# Side-chain changes in a minibinder against a Rieske domain protein

The target was a Rieske 2Fe-2S domain-containing protein from Alphaproteobacteria.

Target sequence: MMIELCPSAEIAEGEIKRVDVEGLPAVAIARHEGALYVFPDRCPHADESLAEGWLEDGRVICGVHFAEFDLDTGEVHNPPVGCPNLSFFKCEDRDGTVFALLTGDNANV

Starting binder sequence: SEAFQEIARERAEEVMLELIANEFGLNFESFVKMSEEELQYYFHELMEKIMARMNEEGYMDAKNLPDKREMYRIVKSVLEGYFNAVKEEKARQ

All structures and outcomes described here were computed, not measured in an assay.

## 1. Y72W

Binder Tyr72, in helix 4, lay against target Trp54, Ile61 and Phe66 and hydrogen-bonded to target Glu68. Owing to Y72W, the complex was predicted to strengthen, and this design became the parent, the basis for further changes. Tryptophan gave up that hydrogen bond but rested against all these residues and target Glu56, so its broader ring probably covered the patch better. Binder His44 lost a hydrogen bond to target Asn78.

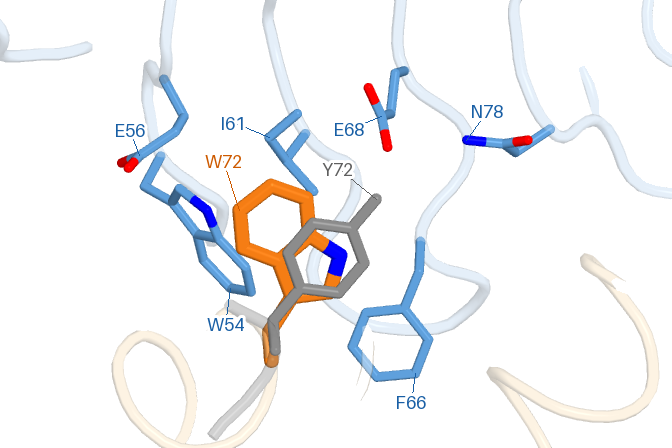
Y72W beside target Trp54, Glu56, Ile61, Phe66, Glu68 and Asn78, with the old side chain gray, the new orange and target residues blue. In every panel, a dashed line is a polar contact in that particular model; a bond that most other predictions lack is treated as absent in the text.

## 2. F43I

Binder Phe43, in helix 3, leaned on target Asn78. The expectation was that F43I left binding about unchanged, and the parent was kept. Isoleucine only grazed Asn78, while binder Leu65 and Lys68 gained contacts with target Trp54 and Phe66, respectively, perhaps compensating.

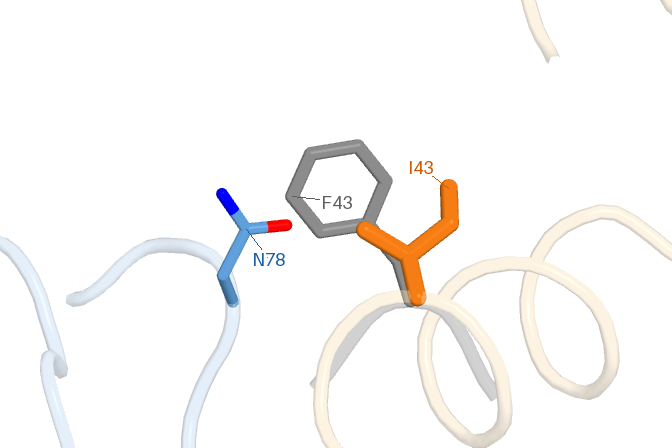
F43I beside target Asn78.

## 3. R73E+K76T

In helix 4, binder Arg73 formed a salt bridge with target Glu56, and binder Lys76 with target Glu68, despite the nearby positive charge of target Arg59. The R73E+K76T design was predicted to bind less strongly than the parent and was discarded. Glu73 set a negative charge beside Glu56, and Thr76 made no lasting contact. Lost charge complementarity was the likely cause.

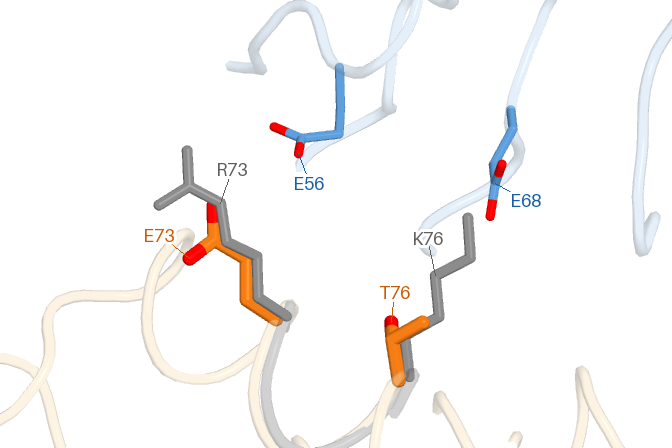
R73E+K76T beside target Glu56 and Glu68.

## 4. H44N+E48V

In helix 3, binder His44 touched target His65, Pro79 and Pro80, and binder Glu48 touched His65. With H44N+E48V adopted, the target was predicted to be held more tightly, and this design became the parent. Asn44 kept the proline contacts and hydrogen-bonded to the backbone of target His65 and Asn78. Val48 met target His65 and Phe66, and binder Leu65 reached target Trp54. A compact amide suits exposed loop backbone and valine suits aromatic rings, so either change could have helped.

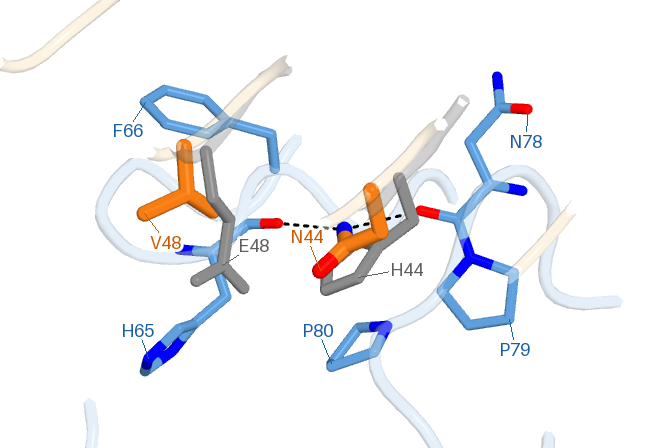
H44N+E48V beside target His65, Phe66, Asn78, Pro79 and Pro80.

## 5. R9E+E45Q+N84D

Binder Arg9 (helix 1), Glu45 (helix 3) and Asn84 (helix 4) had no persistent target contacts. In the modelled complex, R9E+E45Q+N84D bound about as favorably as the parent, which was retained. The replacements also stayed clear of the target, probably explaining why the altered charges mattered little.

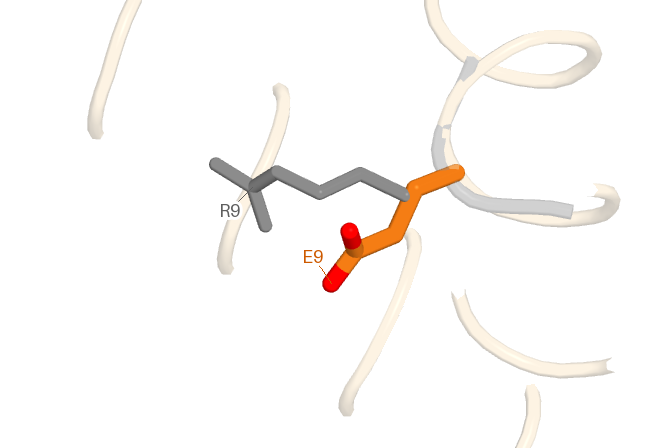
R9E, with no target residue near enough to draw.

## 6. F43Y

F43Y added a hydroxyl to the binder ring resting against target Asn78. With this change the complex was predicted to weaken, and the parent stood. Tyrosine still touched Asn78, while binder Leu65 lost target Trp54. These contacts did not clearly explain the decline.

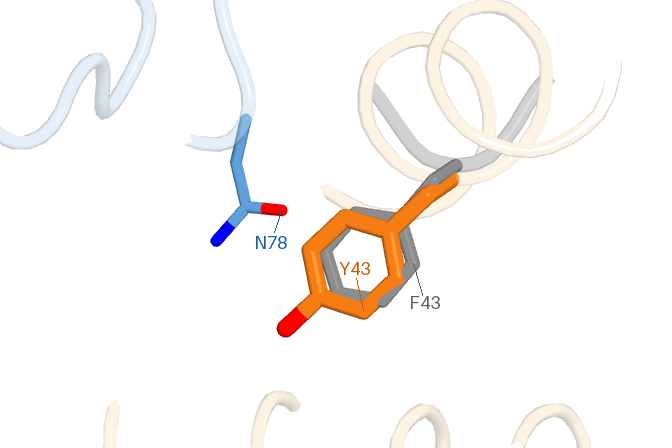
F43Y beside target Asn78.

## 7. L65F+R69N

Binder Leu65 and Arg69, in helix 4, both contacted target Trp54. Arg69 also hydrogen-bonded to the backbone of target Leu55 and formed a salt bridge with target Glu56. L65F+R69N was expected to weaken binding greatly and was dropped. Phe65 made no steady contact, and Asn69 kept only Trp54. Short, neutral asparagine probably could not replace arginine's reach and charge, although L65F may have contributed.

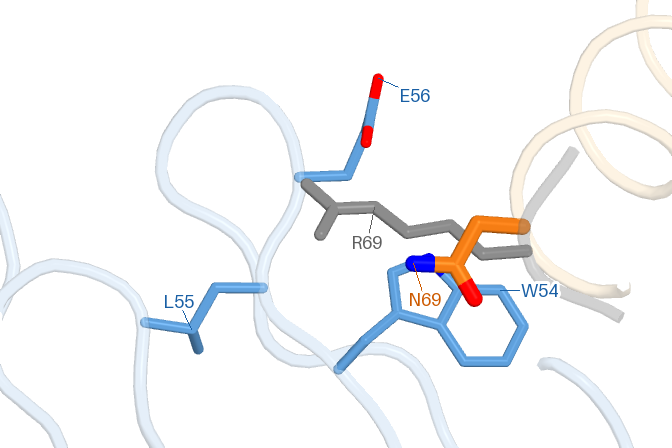
R69N beside target Trp54, Leu55 and Glu56.

## 8. F43Y+V48F+M51R

Along helix 3, binder Phe43 touched target Asn78, Val48 touched target His65 and Phe66, and Met51 touched Phe66. The F43Y+V48F+M51R design was predicted to bind far less strongly than the parent and was set aside.

Tyr43 kept Asn78, but Phe48 lost Phe66. Arg51 lay against target Val64 and Phe66 and hydrogen-bonded to the backbone of target Gly63 and Val64. Meanwhile, binder Lys68 lost its bond to Gly63, and binder Asn44 traded its backbone bonds for one to target Pro79. The added bulk may have disturbed the fit, and F43Y had already been unfavorable alone.

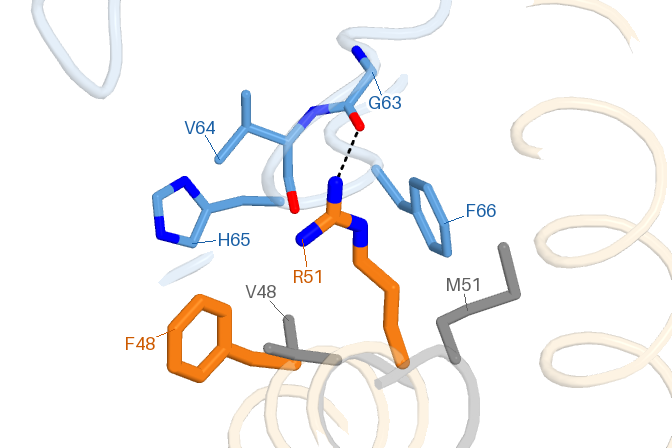
V48F and M51R beside target Gly63, Val64, His65 and Phe66.

## 9. Y41F

Binder Tyr41, in helix 3, rested on target Val81. With Y41F in place, the target was predicted to be held about equally tightly, so the parent remained. Phenylalanine preserved the contact, suggesting that the hydroxyl was dispensable against this nonpolar partner.

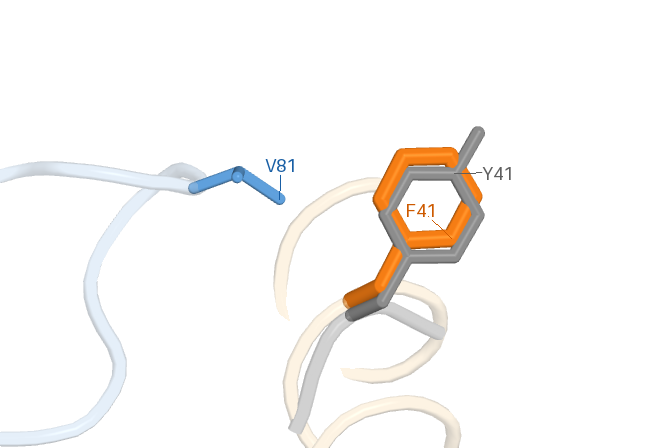
Y41F beside target Val81.

## 10. F43Y+N44K+L65M

Binder Phe43 contacted target Asn78, Asn44 bonded to the target's loop backbone, and Leu65 contacted target Trp54. In the modelled complex, F43Y+N44K+L65M bound less favorably than the parent and was not kept. Tyr43 retained Asn78, while Lys44 touched target Pro79 and Pro80 without the backbone bonds. Met65 left Trp54, and binder Tyr41 left target Val81. Losing the amide plausibly hurt, but F43Y alone had produced a similar decline.

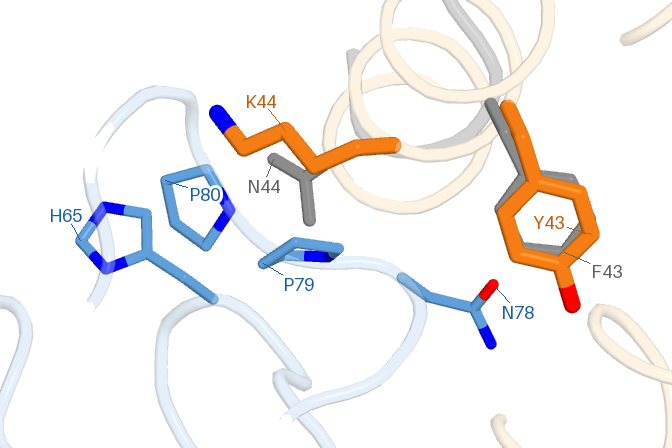
N44K and F43Y beside target His65, Asn78, Pro79 and Pro80.

## 11. N44M+W72K

Binder Asn44 bonded to the backbone of target His65 and Asn78, while binder Trp72 covered the patch around target Trp54, Ile61 and Phe66. Owing to N44M+W72K, the complex was predicted to weaken severely, and the parent was retained. No reliable binding pose emerged, so new contacts could not be assigned. Methionine lacks the amide and lysine the broad ring, and either loss might have been responsible.

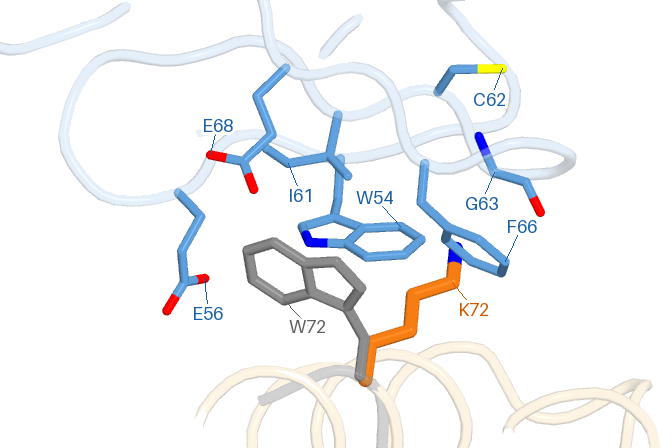
W72K, overlaid on the parent's pose, beside target Trp54, Glu56, Ile61, Cys62, Gly63, Phe66 and Glu68.

## 12. N44F+K68F

Binder Asn44 bonded to the target's loops, and binder Lys68, in helix 4, touched target Trp54 and hydrogen-bonded to the backbone of target Gly63. The expectation was that N44F+K68F weakened binding sharply, and it was discarded. Phe44 touched target His65 and Pro80, Phe68 touched target Trp54, Gly63 and Phe66, and binder Tyr41 lost target Val81. Nonpolar contact apparently could not make up for the missing backbone hydrogen bonds.

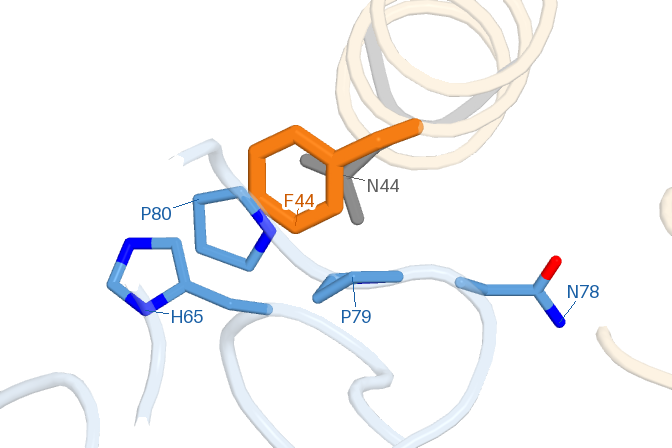
N44F beside target His65, Asn78, Pro79 and Pro80.

## 13. Q40F+N44I

Binder Gln40, in helix 3, only brushed target Pro79, whereas Asn44 engaged target His65, Asn78, Pro79 and Pro80. The Q40F+N44I design was predicted to bind much less strongly than the parent and was dropped. Phe40 skimmed Asn78, and Ile44 touched only that residue. Isoleucine's side chain cannot hydrogen-bond, a likely cause, although Q40F was not tested separately.

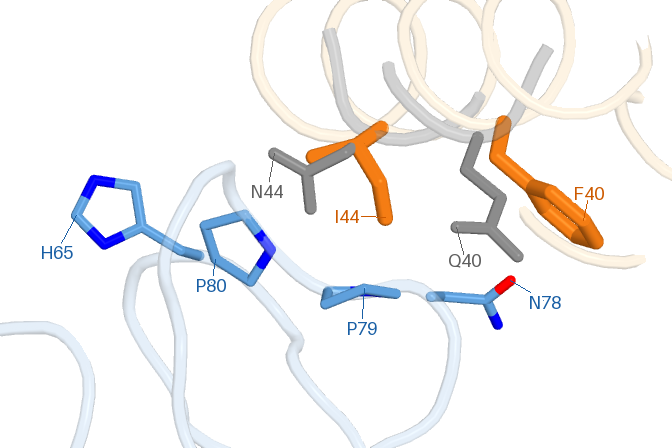
Q40F+N44I beside target His65, Asn78, Pro79 and Pro80.

## 14. R69G

Binder Arg69 engaged target Trp54, Leu55 and Glu56. With R69G alone, the target was predicted to be held more weakly, and the parent stayed. Glycine scarcely reached Trp54, the hydrogen bond and salt bridge disappeared, and binder Leu65 also lost Trp54. As with asparagine, the missing length and charge offered an explanation, and glycine may also have loosened the helix.

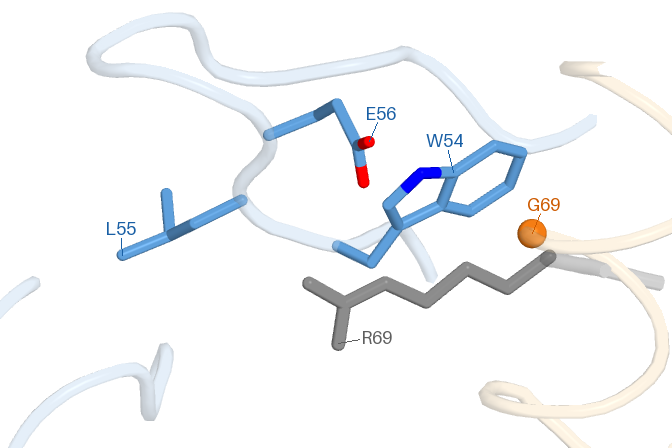
R69G beside target Trp54, Leu55 and Glu56.

## 15. Q5E+Q40T+D67E

Binder Gln5 (helix 1) and Asp67 (helix 4) made no lasting target contact, and Gln40 grazed target Pro79. In the modelled complex, Q5E+Q40T+D67E bound more favorably than the parent and replaced it. Thr40 settled against Pro79, while neither glutamate engaged the target. A short, branched side chain may suit the proline ring, but its contribution was not isolated.

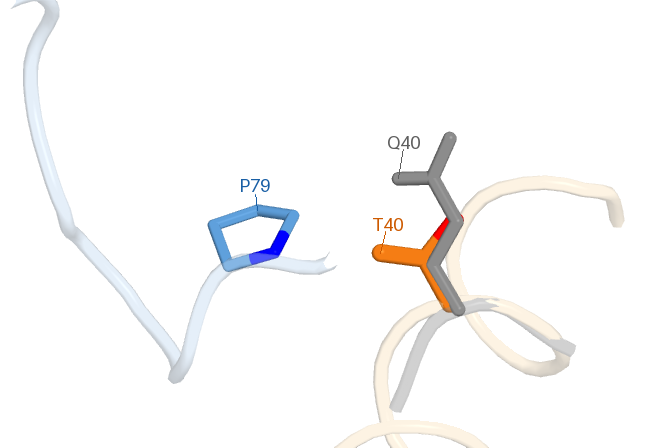
Q40T beside target Pro79.

## 16. W72Y

Binder Trp72 lay against target Trp54, Glu56, Ile61, Phe66 and Glu68. On its reversion to tyrosine, the complex was predicted to weaken greatly, and the parent was kept. Tyr72 regained the hydrogen bond to Glu68 but no longer lay against Glu56 or Glu68. Together with design 1, this suggested that broad coverage outweighed that bond.

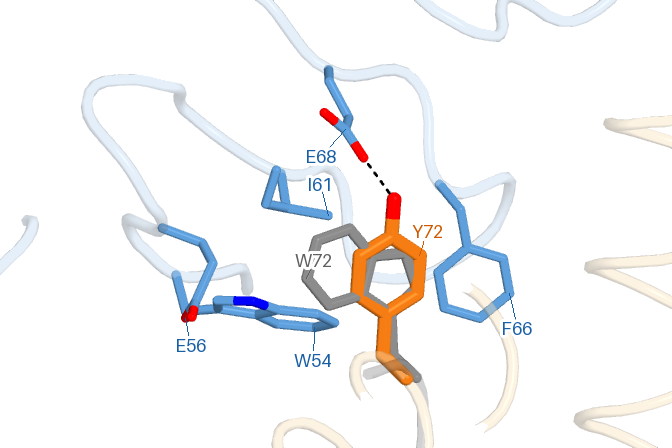
W72Y beside target Trp54, Glu56, Ile61, Phe66 and Glu68.

## What the target favored

Design 15 was the best overall, carrying Q5E+Q40T+H44N+E48V+D67E+Y72W. It was predicted to bind far better than the starting design, through a confidently modelled interface.

Final binder sequence: SEAFEEIARERAEEVMLELIANEFGLNFESFVKMSEEELTYYFNELMVKIMARMNEEGYMDAKNLPEKREMWRIVKSVLEGYFNAVKEEKARQ

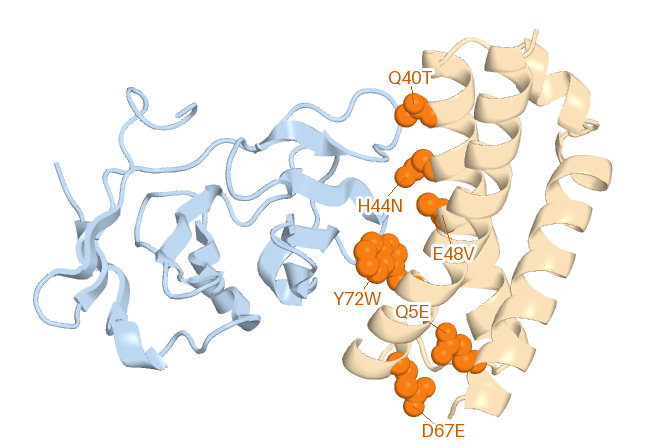
The final complex, with the target pale blue, the binder pale orange and side chains differing from the start as orange spheres.

On binder helix 4, the predictions favored tryptophan at 72, over target Trp54, Ile61 and Phe66, and arginine at 69, reaching target Leu55 and Glu56. Grouped changes also supported keeping binder Lys68 by the backbone of target Gly63, and binder Arg73 and Lys76 opposite target Glu56 and Glu68.

On helix 3, they favored asparagine at 44 for the target's loop backbone, moderately sized nonpolar residues at 48 and 51 against target Phe66, and possibly threonine at 40, all on evidence from combined changes. Position 41 accepted either tyrosine or phenylalanine, and position 43 phenylalanine or isoleucine.

The predictions argued against tyrosine at 43, a smaller ring at 72 and a shortened side chain at 69. Less directly, they disfavored negative charge facing target Glu56 and trading backbone hydrogen bonds for hydrophobic bulk.